# Side-chain replacements in a minibinder against dihydrofolate reductase

The target is a bacterial dihydrofolate reductase, the enzyme that reduces dihydrofolate to tetrahydrofolate.

Target sequence: MKIAMIAAMARDRVIGRDNAMPWHLPADLAHFKQVTLGKPILMGRRTFESIGRPLPGRRNLVISRNPDYAPSGVEVFPSVEAALAAVGEVPEVMIIGGGKLYTQLLERADVLYLTHIDLTVEGDTRFPDYQAYAWNRRDLVCHQPDERNPYPYRFETLERQR

The site spans helices and loops, mixing nonpolar side chains, charged groups and accessible backbone. A helical binder of 92 residues lies across it.

Starting binder: GGEEEERLRRYFTGELDRLLQRIDDNADAIFAKKAGPSADGYAEAKFNMLLFVMYMNKPEDAYDRLYEELKPEFDPFLEKFKARRRAYEAAQ

Here is the predicted structure of the unmutated complex.
Amino acid sequence: MKIAMIAAMARDRVIGRDNAMPWHLPADLAHFKQVTLGKPILMGRRTFESIGRPLPGRRNLVISRNPDYAPSGVEVFPSVEAALAAVGEVPEVMIIGGGKLYTQLLERADVLYLTHIDLTVEGDTRFPDYQAYAWNRRDLVCHQPDERNPYPYRFETLERQR
Amino acid sequence: GGEEEERLRRYFTGELDRLLQRIDDNADAIFAKKAGPSADGYAEAKFNMLLFVMYMNKPEDAYDRLYEELKPEFDPFLEKFKARRRAYEAAQ
């Protein structure tokens, strides 16, 4: 089983504010859906509460140390290890945030699905310094702005060198 | 279908109402802090997150139709948000 992370970021690895997106980029929404659909998704409690409901077509796993936390339509685990054990034998589990969970799991990540948005924004959360580890680029697709997508952006897939 | 679309629309408008309530309860945290987005940027970032959630609940790529349906619900919210910001700033 591979541990994968998916994240969209502006310059300086800014990924958001209160798990909200300070950009409008429909192509990234489509990319997120395409990459994650049919795969287990793992997130922190704050990320789930920011989303507000389970994402359909995916097994939703949420990390919370509160034993009474049991929102409808998700599976809640007290730790990353418990969640990964419960996933079982699947090709890939998707870490979708937030920043604390990305930081906690970066050392173990096998794949990064990154969207780089050529935009400077203020934010309170950054994707961790993934360049501290060695990666092979599996894919890179660059896009110019268009009528619906007002910034240049790139979809990059990185695989961990082991 | 139309029943699921109406359920999602009600979710969206409910989230906007809940956001206004959070603003009323937390005005200092939202309006006084200059390190984050401006007041308008805060509202826009929340709208983008709601669009993400709504889009993930569609089986097809219907972004343009979704945006056209939700924008008219968002614009009155944005005006209420701006009015609250102006009232807050006038009171400082």
């Amino acid at each position: 089983m591979k541990i994968a992370m998916i994240a969209a970021m502006a310059r300086d690895r800014v990924i958001g504010r209160d798990n909200a997106m300070p950009w409008h980029l429909p192509a990234d929404l489509a990319h997120f859906k395409q990459v994650t659909l049919g795969k287990p998704i793992l997130m922190g409690r704050r990320t789930f509460e920011s989303i507000g409901r389970p994402l359909p077509g995916r097994r939703n796993l949420v990390i919370s140390r509160n034993p009474d936390y049991a929102p409808s339509g998700v599976e809640v685990f007290p730790s990353v290890e418990a969640a990964l054990a419960a996933v079982g034998e699947v090709p890939e589990v998707m870490i979708i945030g937030g920043g604390k969970l990305y930081t906690q799991l970066l050392e173990r990540a096998d794949v990064l699905y990154l969207t780089h948005i050529d935009l400077t924004v203020e934010g309170d959360t950054r994707f961790p310094d993934y360049q501290a580890y060695a990666w092979n680029r599996r894919d890179l697709v660059c896009h110019q702005p268009d009528e619906r997508n007002p910034y240049p952006y790139r979809f990059e897939t990185l695989e961990r060198q082991r | 279908g139309g029943e699921e679309e109406e359920r999602l629309r009600r979710y969206f408008t409910g989230e906007l109402d809940r956001l206004l309530q959070r603003i009323d309860d937390n005005a200092d945290a939202i309006f006084a802090k200059k390190a984050g987005p401006s007041a308008d940027g805060y509202a826009e970032a929340k709208f983008n997150m709601l669009l993400f959630v709504m889009y993930m609940n569609k089986p097809e790529d219907a972004y343009d139709r979704l945006y056209e349906e939700l924008k008219p619900e968002f614009d009155p919210f944005l005006e209420k948000f701006k009015a609250r910001r102006r009232a807050y700033e006038a009171a400082q």

All structures here are models, so the effects on binding are computed estimates that no experiment has tested. Each mutant is made from, and compared with, the best binder so far, called the reference.

## E to A at position 6

My read on this replacement is that predicted affinity probably stays about the same. In the binder's first helix, neither glutamate nor alanine touches the target steadily. Binder K46 gains contacts with target D18 and A20, to no evident benefit, and the starting design remains the reference.

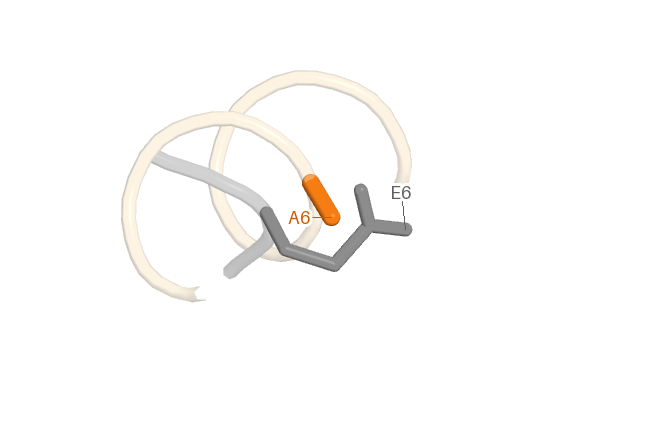
E to A at position 6, with the old side chain gray and the new one orange; target residues, otherwise blue, are too distant to appear. These views use one predicted model apiece and draw its polar contacts as dashes; the text counts only contacts that most of the models share.

## Y to W at position 42

For this mutant, we'd expect binding on par with the reference. The tyrosine, in the second helix, only grazes target D18, whereas tryptophan rests against it and forms a hydrogen bond. Binder K46 again gains contacts with target D18 and A20. Extra contacts need not improve a design, and tyrosine stays.

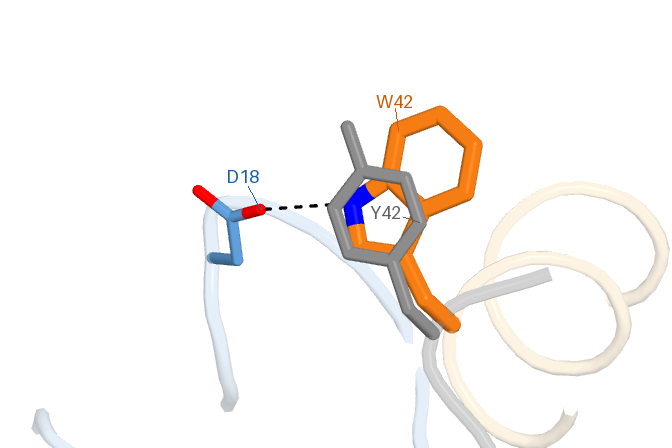
Y to W at position 42, beside target D18.

## D to Q at position 64

Should the binder carry this replacement, its predicted affinity holds steady. The aspartate, in the third helix, forms a salt bridge with target R148, which neutral glutamine scarcely reaches. Binder F52 also loses contact with target I51. The salt bridge seems dispensable, but the reference is unchanged.

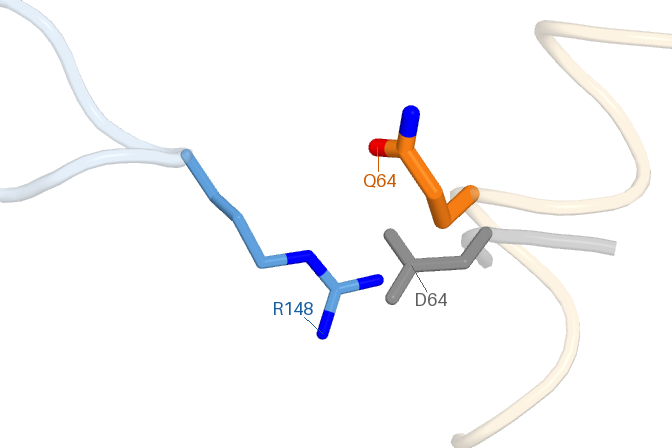
D to Q at position 64, beside target R148.

## Y to D at position 67

Here I read the prediction as a large loss in affinity. The tyrosine, in the third helix, lies against target H24. With aspartate, the binder cannot be placed reliably, so its contacts are unknown. A short, charged group may be costly here, and tyrosine is kept.

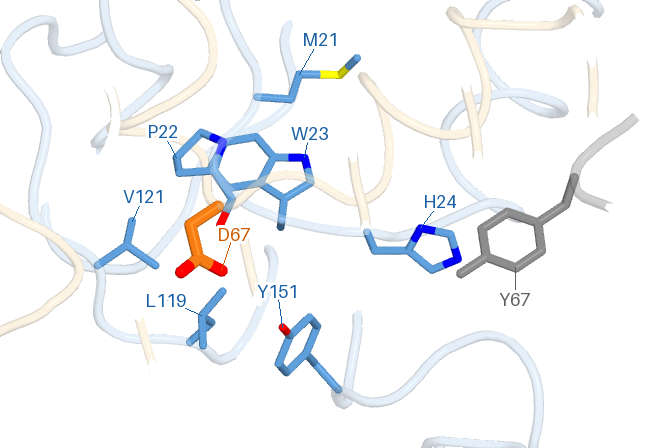
Y to D at position 67, overlaid on the reference pose near target M21, P22, W23 and H24.

## F to D at position 52

We'd expect this mutant to bind far more weakly than the reference. From the second helix, phenylalanine reaches into a nonpolar pocket formed by target M21, L29, F32, I51 and L55. Aspartate yields no trustworthy model of the complex, plausibly because it removes the ring and offers a charge that is expensive to bury. The reference stands.

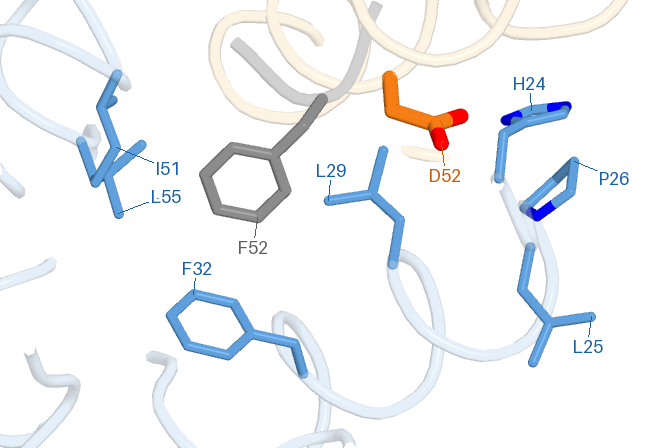
F to D at position 52, with target residues including L29, F32, I51 and L55.

## M to H at position 56

With histidine here, predicted affinity falls. The methionine, late in the second helix, nestles among target L29, F32, K33 and L55. Histidine gives up L29 and gains a hydrogen bond to target R58. A flexible, nonpolar chain apparently suits this surface better, so methionine stays.

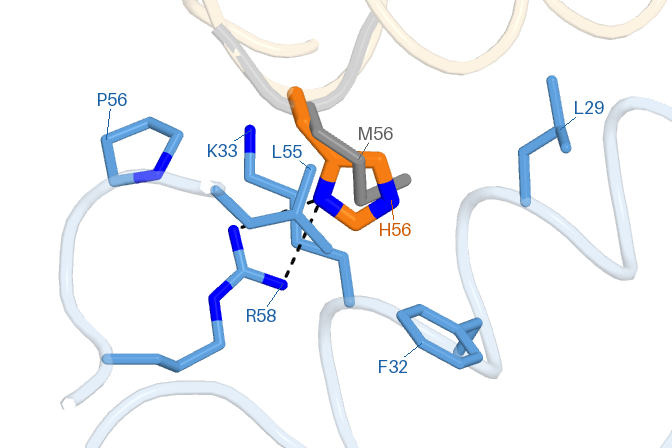
M to H at position 56, among target L29, F32, K33, L55, P56 and R58.

## N to G at position 48

My read is a probable loss in modeled affinity. The asparagine, in the second helix, hydrogen-bonds to the backbone of target M21 and W23. Glycine merely brushes M21 and may also loosen the helix. It is not carried forward.

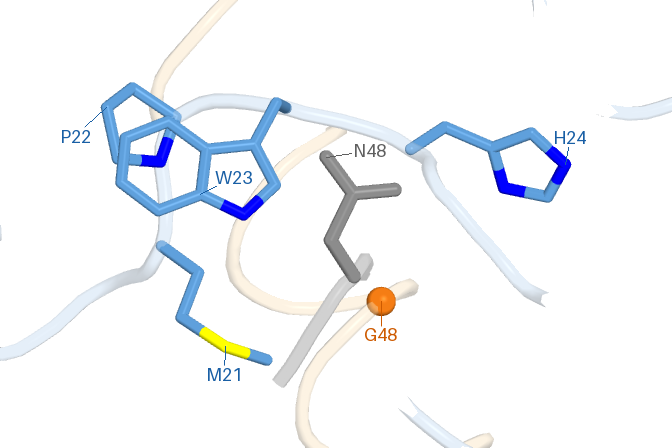
N to G at position 48, beside target M21 through H24.

## N to T at position 48

For the threonine mutant, we'd expect weaker binding than the reference's. Though polar, threonine makes neither backbone hydrogen bond and only skims target M21, W23 and H24. A new contact between binder M56 and target P56 does not compensate. Together with glycine, this suggests that the amide's reach and geometry matter, and asparagine stays.

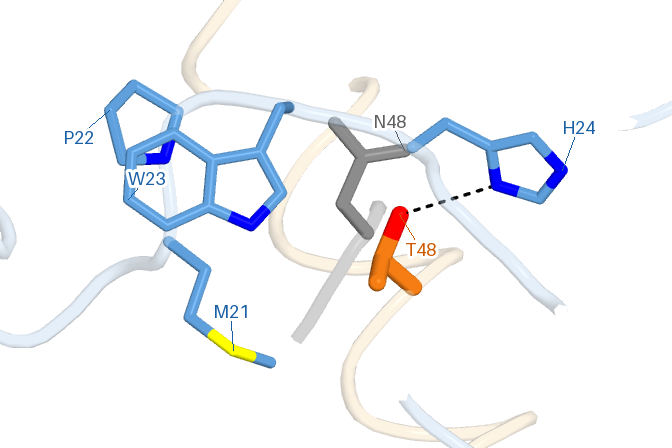
N to T at position 48, beside target M21 through H24.

## P to V at position 37

Should the binder carry valine here, its predicted affinity rises sharply. Neither residue, at the start of the second helix, contacts the target steadily. Neighboring binder S38 gains a hydrogen bond to target E122, while binder Y63 and D64 lose packing against target P26 and R148, respectively. Removing proline's constraint may let the helix end settle differently, though direct contacts do not explain the gain. This mutant becomes the reference.

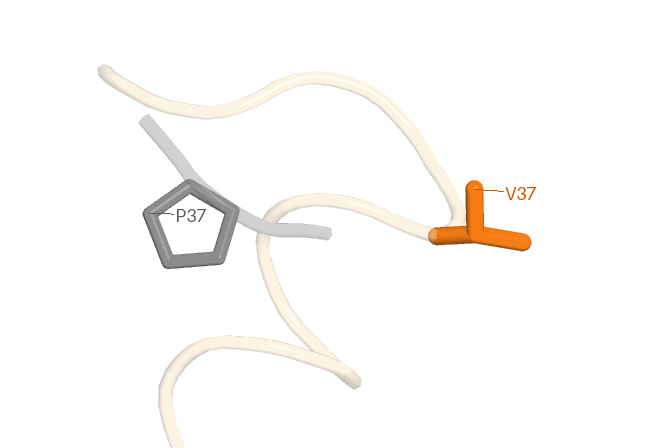
P to V at position 37, with the old binder overlaid on the new pose and no target residue near enough to draw.

## F to Y at position 52

I read this one as a large predicted loss. Tyrosine keeps most of phenylalanine's pocket contacts but loses target L55, and the bond from binder S38 to target E122 disappears. The added hydroxyl probably fits these nonpolar surroundings poorly. Phenylalanine stays.

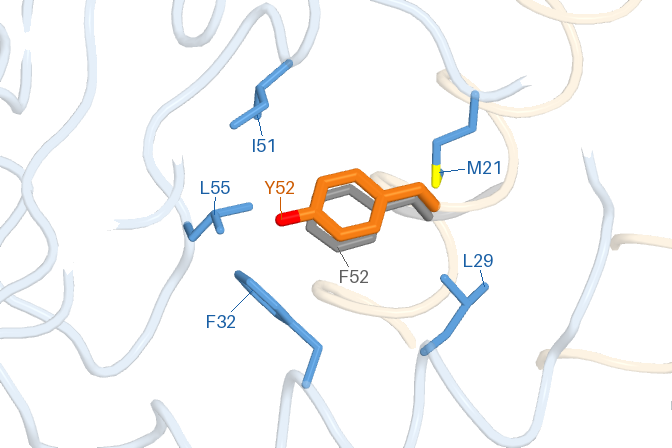
F to Y at position 52, among target M21, L29, F32, I51 and L55.

## S to R at position 38

For this mutant, we'd expect much weaker binding. Arginine trades serine's hydrogen bond to target E122 for a salt bridge and packing. Binder Y63 gains contacts with target H24 and P26, but binder K34 loses its salt bridge to target D18, and binder M49 leaves target S50. The longer side chain may shift the binder unfavorably, so serine is retained.

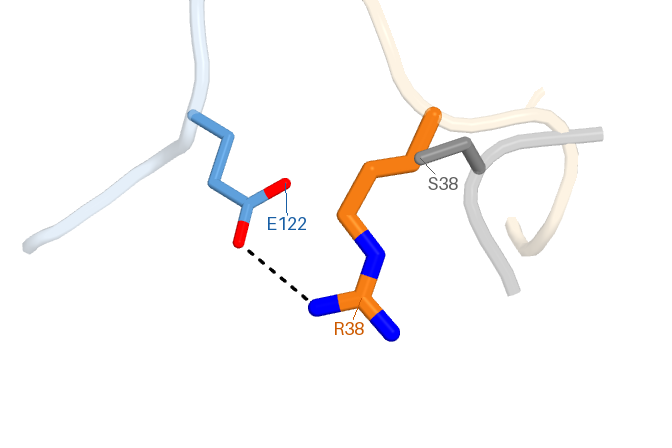
S to R at position 38, beside target E122.

## F to W at position 52

With tryptophan in the pocket, predicted affinity drops steeply. It touches the same target residues as phenylalanine, so those contacts alone do not explain the result. Binder M49 gains target N19, while binder K34 loses its bridge to target D18 and binder N48 its packing against target M21. The bigger ring may displace the surrounding interface. The reference holds.

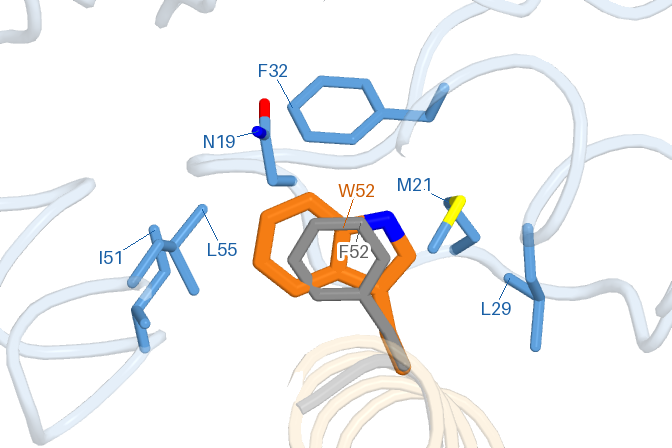
F to W at position 52, among target N19, M21, L29, F32, I51 and L55.

## N to S at position 57

My read is probably no real difference in computed affinity. The asparagine, ending the second helix, leans on target P56, while serine only grazes target R53 and P56. Binder S38 also loses its bond to target E122, suggesting that this bond alone is not decisive. Asparagine stays.

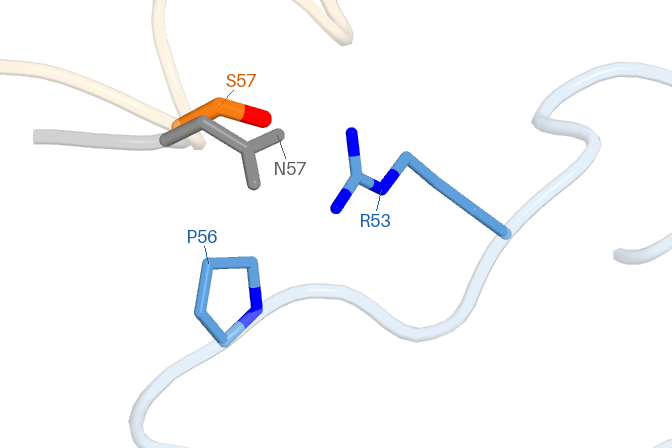
N to S at position 57, near target R53 and P56.

## Y to L at position 67

We'd expect this mutant to bind about as well as the reference, which stays unchanged. Leucine keeps little of tyrosine's contact with target H24, while binder A45 gains a backbone hydrogen bond with target M21 and binder K46 meets target A20. Aspartate's problem here therefore seems to be its charge or small size, more than the missing ring.

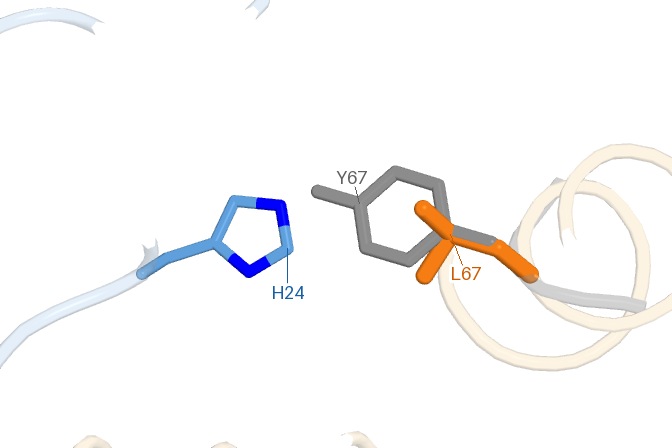
Y to L at position 67, beside target H24.

## F to R at position 52

Should the binder carry arginine here, its predicted affinity falls a long way. Of the pocket contacts, only target L29 remains. Binder N48 loses packing against target M21 and H24, and binder S38 its bond to target E122, although binder Y11 gains one to target R53. A charged group again appears ill suited to the pocket, and phenylalanine stays.

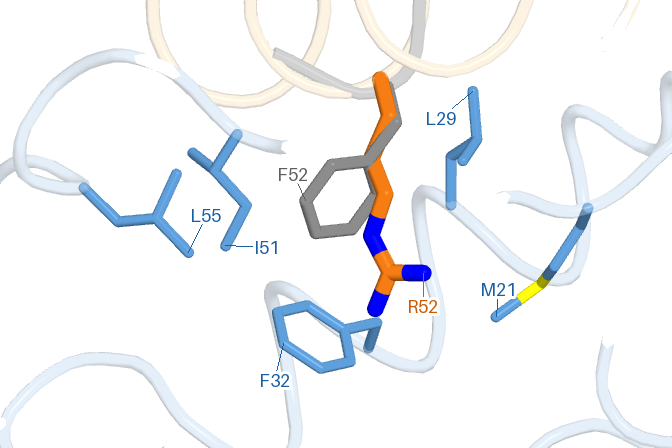
F to R at position 52, among target M21, L29, F32, I51 and L55.

## K to L at position 58

My read is a probable gain in predicted affinity. The lysine, in the loop after the second helix, hardly reaches target K33. With leucine, the backbone hydrogen-bonds to K33, although binder Y67 loses contact with target H24. The starting design also has this backbone bond, so the benefit may come partly from removing a positive charge near the target's lysine. This mutant becomes the reference.

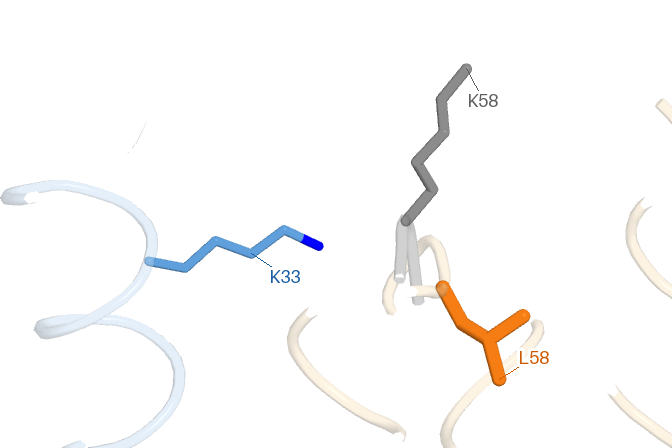
K to L at position 58, beside target K33.

## What the target asks of a binder

The best design combines P to V at position 37 with K to L at position 58, and is predicted to bind far better than the start.

Final binder: GGEEEERLRRYFTGELDRLLQRIDDNADAIFAKKAGVSADGYAEAKFNMLLFVMYMNLPEDAYDRLYEELKPEFDPFLEKFKARRRAYEAAQ

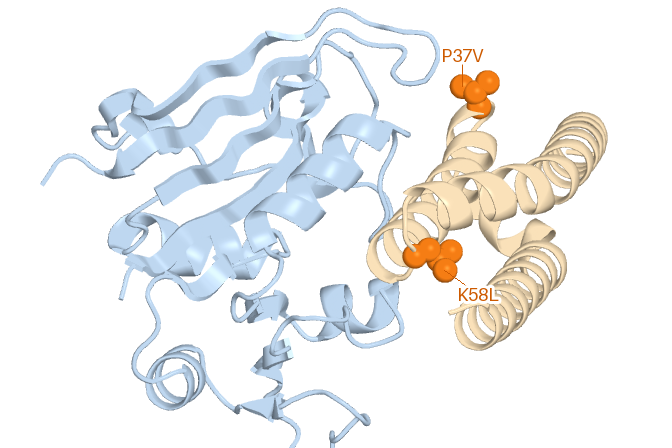
The final complex, with the target pale blue, the binder pale orange and the replaced side chains, V37 and L58, as orange spheres.

The predictions favor an interface built on the binder's second helix. Position 52 needs phenylalanine for the pocket of target M21, L29, F32, I51 and L55, where the charged, hydroxylated and larger alternatives all fare much worse. Position 56 prefers nonpolar methionine to histidine, and position 48 favors asparagine, whose amide reaches the backbone of target M21 and W23.

Around this core, the models favor valine over proline at binder position 37, small serine over arginine at 38, and leucine over lysine at 58. Position 67 accepts tyrosine or leucine, but aspartate is best avoided. Positions 6, 42, 57 and 64 tolerate the replacements tried. Above all, the predictions argue against sacrificing the fit of the core for an extra hydrogen bond or salt bridge.